# A nanobody against a winged helix-turn-helix domain

An arginine near the end of a helix stands out in this binding site, its long, charged side chain flanked by a valine and an alanine. The target is a winged helix-turn-helix domain-containing protein from Desulfosarcina, possibly just one domain of it, and the binder is a 112-residue nanobody.

Target sequence: MQSEPDKKIALKQLRQERRQSIKKATAAMKAQRKTIKAIEASLSNGAATVPEIAVRAGIPTDEALWFIATMKKYGQVVEEGKDGGYYRYTSIHAEAEDKKTGDRP

Starting nanobody: EVQLVESGGGLVQAGGSLRLSCVASGISISSDTMAWYRQPPGNERDWVATITPTTIYYADSVKGRFTVSRDNAKNTLYLQMNSLEPEDTATYYCWDTDNAIWGQGTLVTVSS

Backbone model:
């Protein structure tokens, strides 16, 4: 009674925890790609500050800042002057919307 | 199959009104961050408005004239456009941030 039911309960709990961890990691990766696309869409009409990007993309400003910093590191955005103490950013790929960068029908 | 389909575009006189619809299929948009963008002829795509589960944001150029809403029972996002101006002429696109998909667009032409 004690050893087999306890082991079965512990194993069931471990499987549930692993399943949730995999779901969480997969969701985080999917959310990262979606956030990058939302930021790129928000920059399609020119340079914007991080607060403007956050509003357009519908994400928290600290999250937008983190993504912009990462995208700048990988050459996806560049700084383009200042607006009221905030740097403006522009997408290097914004003018070249095609199937590879912006999926349409 | 996931898609967004805009409708309600057309020709309207300056000062007129139109209501655009964006119907989602294959997904629920009830808790998604959604946006409207527009692309004037020969120009870049401009941000119009964003609706999150808690807040709605508008571009300054449309604030007070355009209203975003959604009907969860119909899985539909709306853009009510009032006091239309010739500068509002564009193809209007629905965007789902959570699924990273565009609609195919609906053309709005505002004549003077």

Numbering is sequential along each chain, not by an antibody scheme. Nothing here is measured in a laboratory: both the structures and the effect of each swap are computed.

On the target, that arginine is Arg56, between Val55 and Ala57, with Gly58 in the following loop. The site also includes helical Lys34, Lys37, Ala38, Ala41 and Ser42, and loop residues Ser44 and Asn45.

The nanobody's framework reaches the target's Ala41 through Tyr37 and Trp102, the Asn45 loop through residues 44 to 46, and Val55 and Arg56 through Trp47. CDR2 meets the target's Val55 and Arg56, while CDR3 lies along Lys34, Lys37 and Ala38. Each variant is compared with the parent sequence, the best design up to that point.

## W95F

W95F, in CDR3, is predicted to improve binding. Trp95 rests against the target's Lys37 and Ala38, whereas Phe95 covers Ala38 and Ala41. The smaller, nonpolar ring plausibly fits the two alanine methyl groups better. Elsewhere, the binder's Thr97 gains contact with the target's Ala57, and the backbone of Asp98 loses a hydrogen bond to the target's Lys34. This variant becomes the parent sequence.

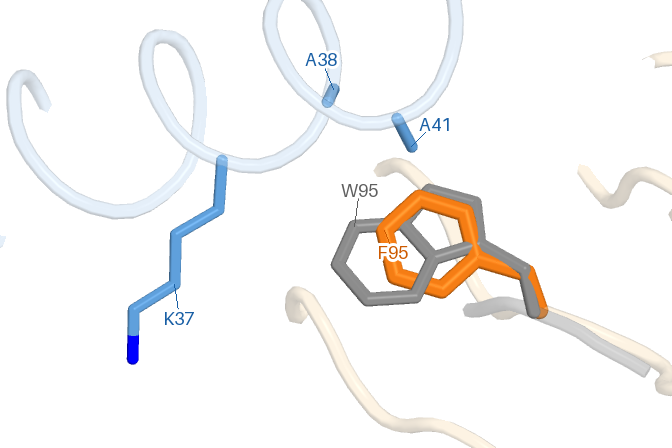
W95F beside target Lys37, Ala38 and Ala41, with the old side chain gray, the new one orange and target residues blue. Each close-up shows one of several predicted models, with close polar atoms joined by dashes; only those that persist from model to model count as bonds in the text.

## F95Y

F95Y ranks worse. Tyr95 keeps the contact with the target's Ala38 but loses Ala41, and Thr97 no longer rests on the target's Ala57. The added hydroxyl may be awkward against a nonpolar patch. Phe95 stays.

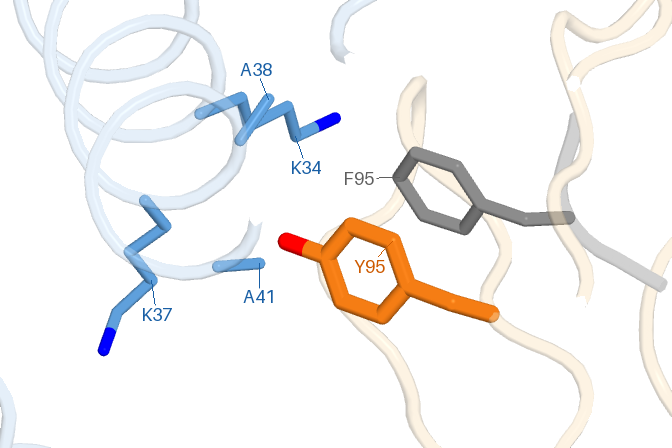
F95Y with target Lys34, Lys37, Ala38 and Ala41.

## Y57I+N99G

The pair Y57I+N99G is predicted to impair binding severely. In the parent sequence, Tyr57 of CDR2 leans on the target's Val55, and Asn99 of CDR3 only grazes Lys34. The variant has no reliable docking position, and this comparison alone cannot separate the swaps.

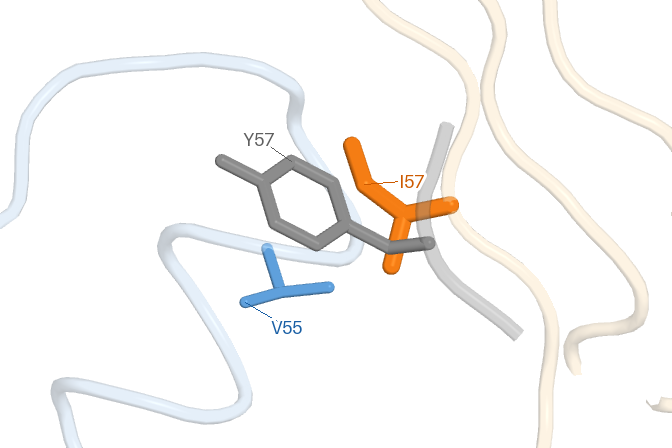
The Y57I swap near target Val55.

## T50P

With T50P in CDR2, the design ranks far worse. Thr50 lies against the target's Arg56 and hydrogen-bonds to its backbone. Proline has no hydroxyl and constrains the main chain, either of which could explain why no convincing complex emerges.

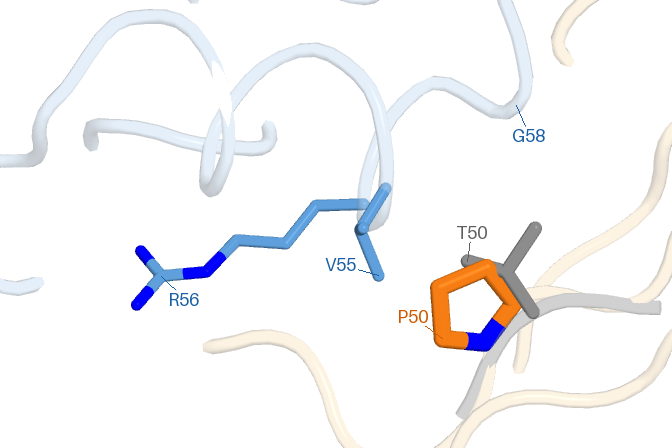
T50P laid onto the earlier pose, with target Val55, Arg56 and Gly58.

## Y57A

Y57A is predicted to be harmless, ranking about level with the parent sequence. Alanine only brushes the target's Val55, so the tyrosine ring's contact there appears dispensable. The swap is not carried forward.

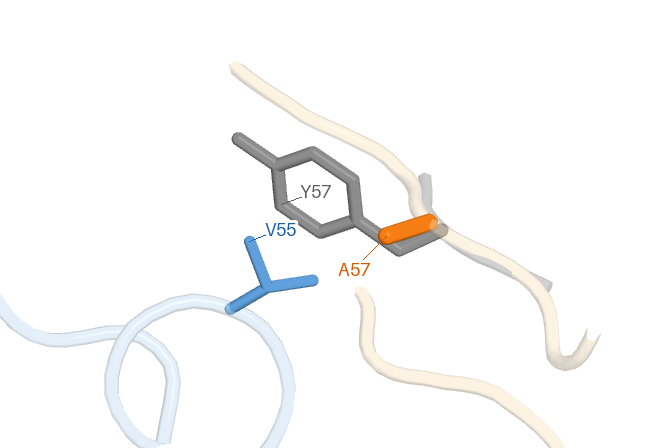
Y57A next to target Val55.

## T50E+D98G

T50E+D98G is predicted to be very harmful. It replaces the threonine bonded to the backbone of the target's Arg56, along with a CDR3 aspartate that hardly reaches Lys34. Glutamate may be too long for the first role and glycine may loosen the loop, but the placement is too uncertain to tell.

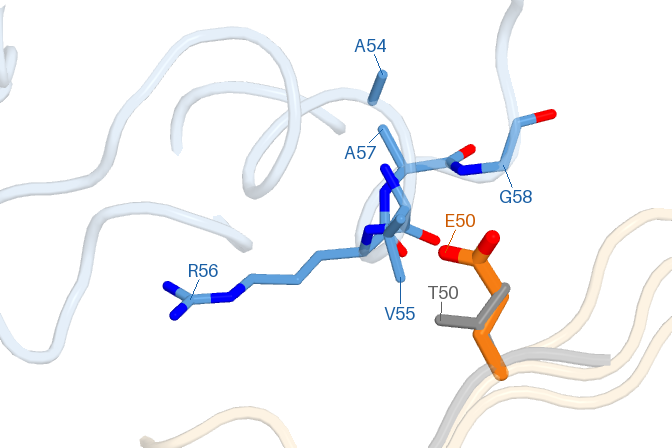
T50E laid onto the earlier pose, with target residues Ala54 through Gly58.

## T97E

The CDR3 swap T97E ranks far worse. Thr97 sits against the target's Ala57, but the variant docks differently, with Glu97 making only glancing contact with the target's Met29. A charged group may be unwelcome at the original spot.

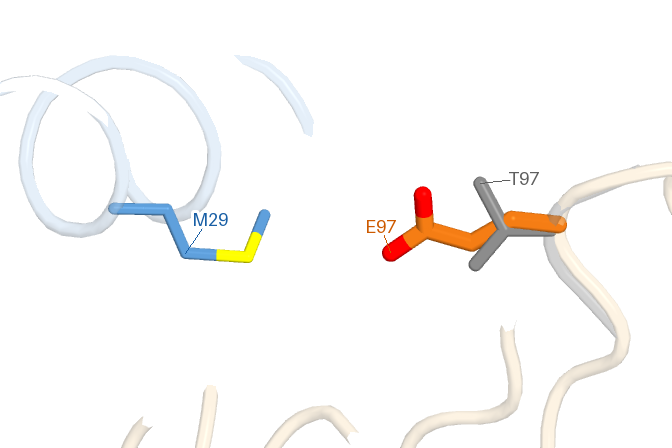
T97E near target Met29, with the old binder laid onto the new pose.

## T97D

T97D is predicted to impair binding greatly. No dependable arrangement replaces the one with Thr97 against the target's Ala57. Since the shorter acid also fares badly, the likely problem is the cost of stripping water from a carboxylate near alanine and backbone carbonyls.

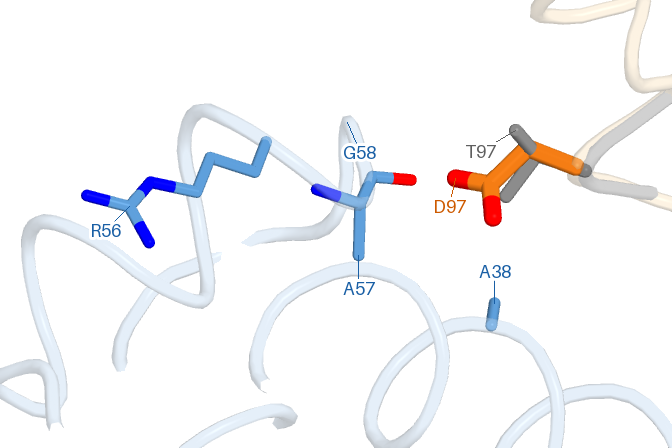
T97D laid onto the earlier pose, with target Ala38, Arg56, Ala57 and Gly58.

## Y57I

On its own, Y57I ranks far worse and leaves the complex poorly defined, so it is sufficient to account for the Y57I+N99G result. Losing the contact with the target's Val55 is an unlikely cause, given that alanine is tolerated. Isoleucine's branching close to the backbone may be responsible, though the contacts do not show this.

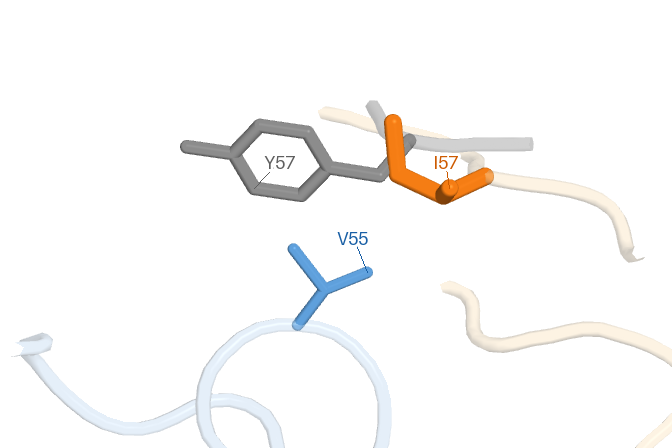
The single swap Y57I beside target Val55.

## A100Q

A large loss of binding is predicted for A100Q. Ala100, in CDR3, nestles against the target's Lys34 and Lys37, and the variant cannot be placed with confidence. There may be room here for a methyl group but not for glutamine.

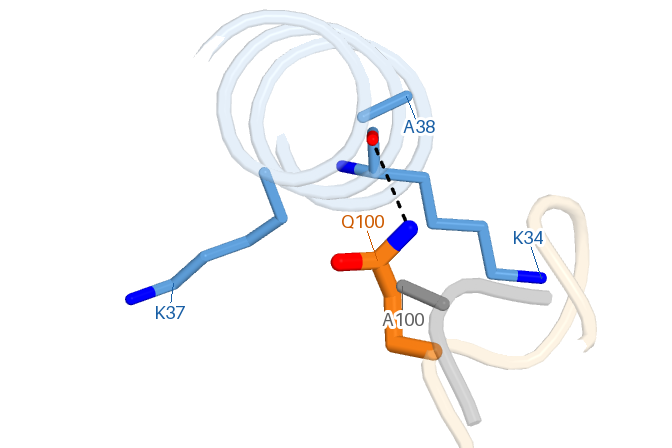
A100Q with target Lys34, Lys37 and Ala38.

## F95M+N99W

Together, F95M+N99W rank far worse and yield no trustworthy binding geometry. A flexible chain replaces the ring on the target's Ala38 and Ala41, while a bulky indole replaces an asparagine at the fringe near Lys34. Either could be responsible.

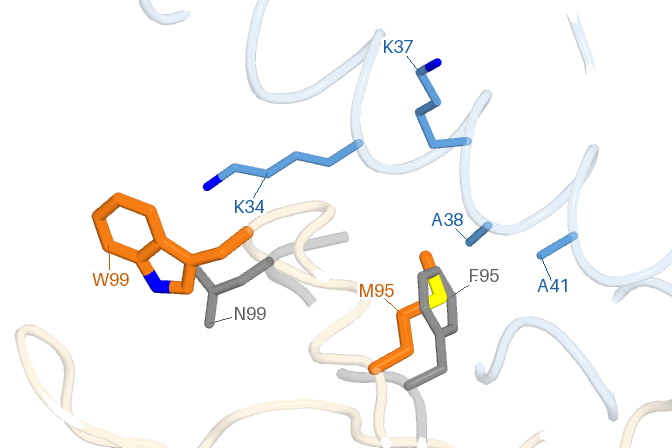
F95M+N99W with target Lys34, Lys37, Ala38 and Ala41.

## T50H

T50H is predicted to be strongly harmful, with no clear docking position. Histidine can form hydrogen bonds, but its ring probably cannot fit where threonine's compact hydroxyl meets the backbone of the target's Arg56.

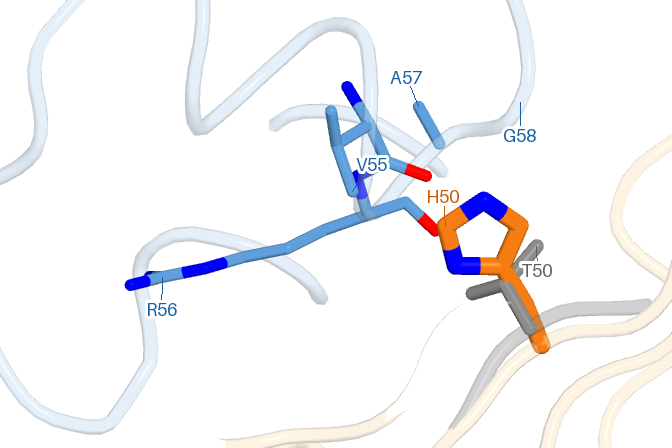
T50H laid onto the earlier pose, with target Val55, Arg56, Ala57 and Gly58.

## T33N

In CDR1, T33N is predicted to be helpful. Thr33 scarcely reaches the target's Ala57 and Gly58, whereas Asn33 lies against Gly58 and hydrogen-bonds to its backbone. Glycine leaves the main chain accessible, and the amide's extra reach appears to suit it. The binder's Thr97 also gains a hydrogen bond to the backbone of the target's Ala57. T33N joins W95F in the parent sequence.

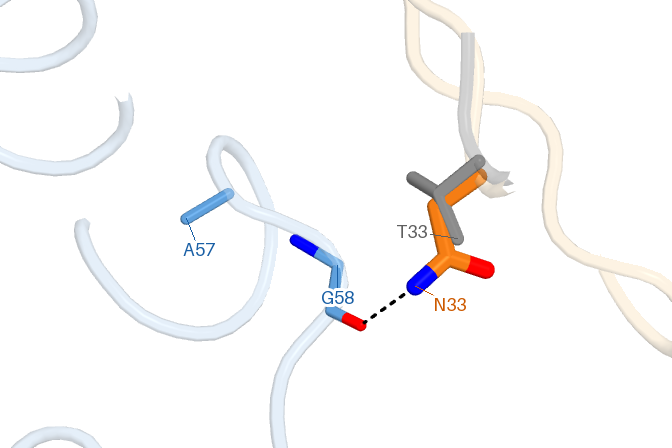
T33N beside target Ala57 and Gly58.

## T50W+T97Y

The variant T50W+T97Y ranks far worse. The two threonines hydrogen-bond to the target's backbone at Arg56 and Ala57, respectively, and with large rings in their place no credible complex is found. Crowding is plausible, but neither swap is isolated.

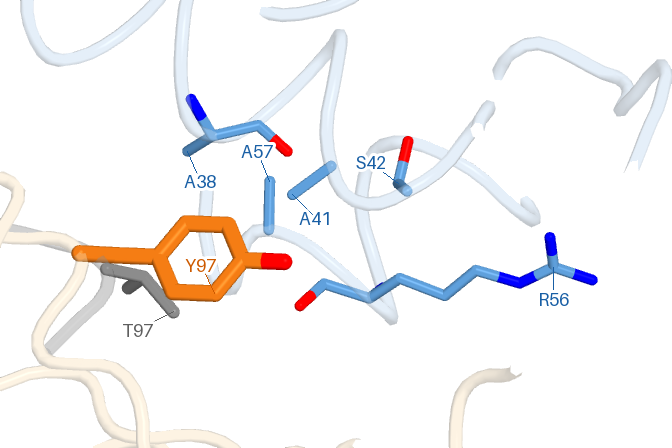
T97Y laid onto the earlier pose, with target Ala38, Ala41, Ser42, Arg56 and Ala57.

## Y57N+T97N

Y57N+T97N is predicted to improve binding. Asn57 retains tyrosine's contact with the target's Val55. Where Thr97 bonds to the backbone of the target's Ala57, Asn97 bonds to that of Arg56 and fits against both Ala38 and Ala57. The binder's Thr52 also comes to rest on the target's Gly58.

Asparagine resembles aspartate in shape but is neutral and can donate hydrogen bonds, which may explain why it is accepted at position 97. The gain still belongs to the pair, and both swaps enter the parent sequence.

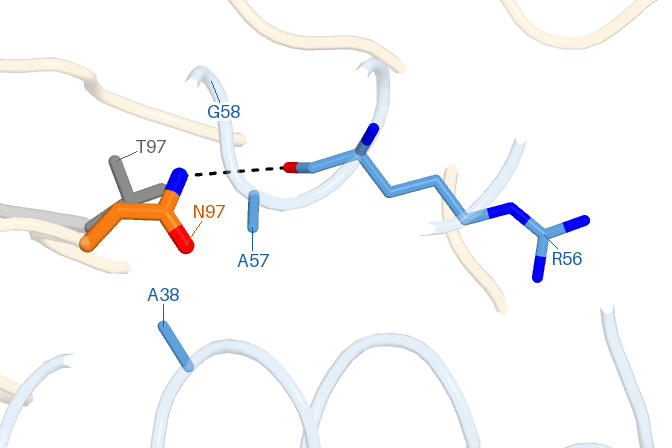
T97N with target Ala38, Arg56, Ala57 and Gly58.

## S28T

S28T leaves the ranking essentially unchanged. Neither serine nor threonine at this CDR1 position keeps any lasting contact with the target, and Ser28 is retained.

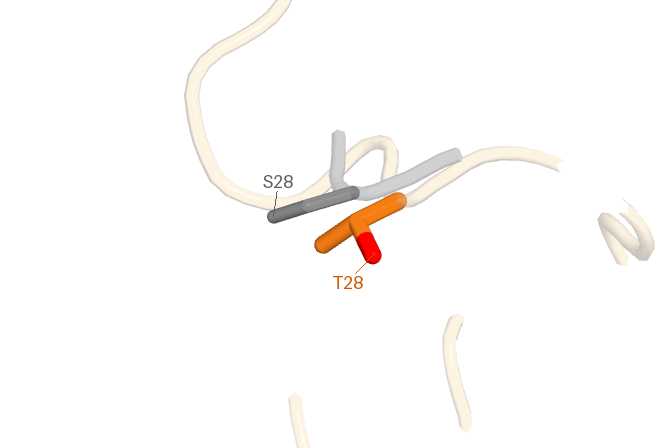
S28T, with no target residue close enough to be drawn.

## N97Y

N97Y is predicted to impair binding sharply. Tyr97 keeps asparagine's contacts with the target's Ala38 and Ala57 and the hydrogen bond to the Arg56 backbone, and adds packing on Arg56. New hydrogen bonds join the binder's Asn33 and Tyr37 to the target's backbone at Ala57 and Ala41, and the Asp98 backbone to the target's Lys34.

However, Phe95 loses the target's Ala38, and Ala100 loses Lys34. The ring may wedge CDR3 off the helix at a cost the new bonds do not repay. Asn97 stays.

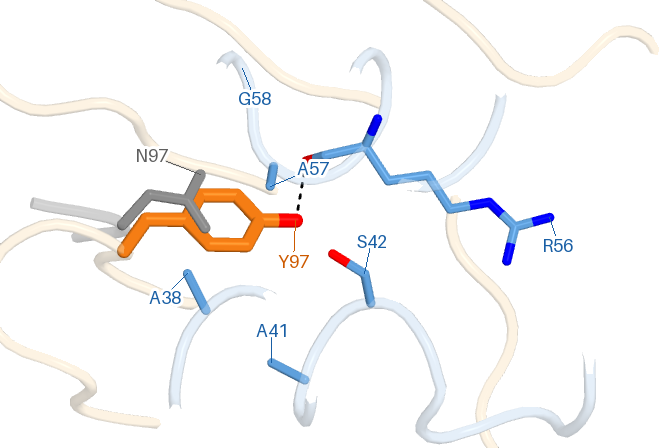
N97Y with target Ala38, Ala41, Ser42, Arg56, Ala57 and Gly58.

## T50S+A100K

T50S+A100K ranks far worse, and its position on the target is unresolved. Serine keeps a hydroxyl but lacks the methyl group of the threonine lying against the target's Arg56. Lysine brings bulk and positive charge to where alanine meets the target's Lys34 and Lys37. The A100Q result makes crowding plausible, but the two effects cannot be separated.

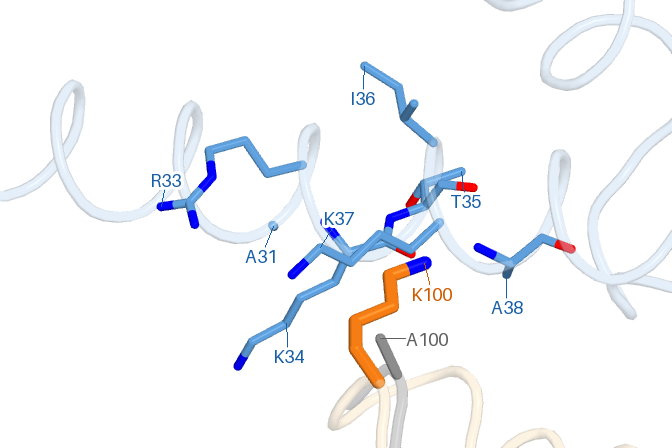
A100K laid onto the earlier pose, with target Ala31 and Arg33 through Ala38.

## The resulting design

The best design carries T33N+Y57N+W95F+T97N. It ranks far better than the starting nanobody, although its interface is predicted with only moderate confidence.

Final nanobody: EVQLVESGGGLVQAGGSLRLSCVASGISISSDNMAWYRQPPGNERDWVATITPTTINYADSVKGRFTVSRDNAKNTLYLQMNSLEPEDTATYYCFDNDNAIWGQGTLVTVSS

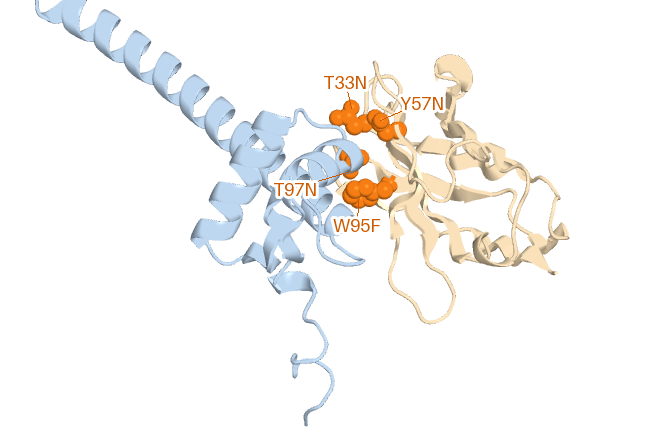
The final complex, with the target pale blue, the binder pale orange and the side chains that differ from the start as orange spheres.

## What the target wants

The predictions favor compact, neutral, polar side chains facing the target's backbone from Arg56 to Gly58: Asn33 for Gly58, and Thr50 and Asn97 for Arg56. Along the target's other helix they favor nonpolar contacts, with Phe95 over Ala38 and Ala41 and a small Ala100 against Lys34 and Lys37. Binder position 57 needs no ring, accepting alanine and, alongside T97N, asparagine.

The framework's Tyr37, residues 44 to 47 and Trp102 complete the modelled interface, but their preferences are untested. The predictions argue against replacing Thr50, enlarging Ala100, placing an acid or a bulky ring at binder position 97, and using tyrosine at 95 or isoleucine at 57. They favor a close fit of small groups over added bulk, even when that bulk brings extra hydrogen bonds.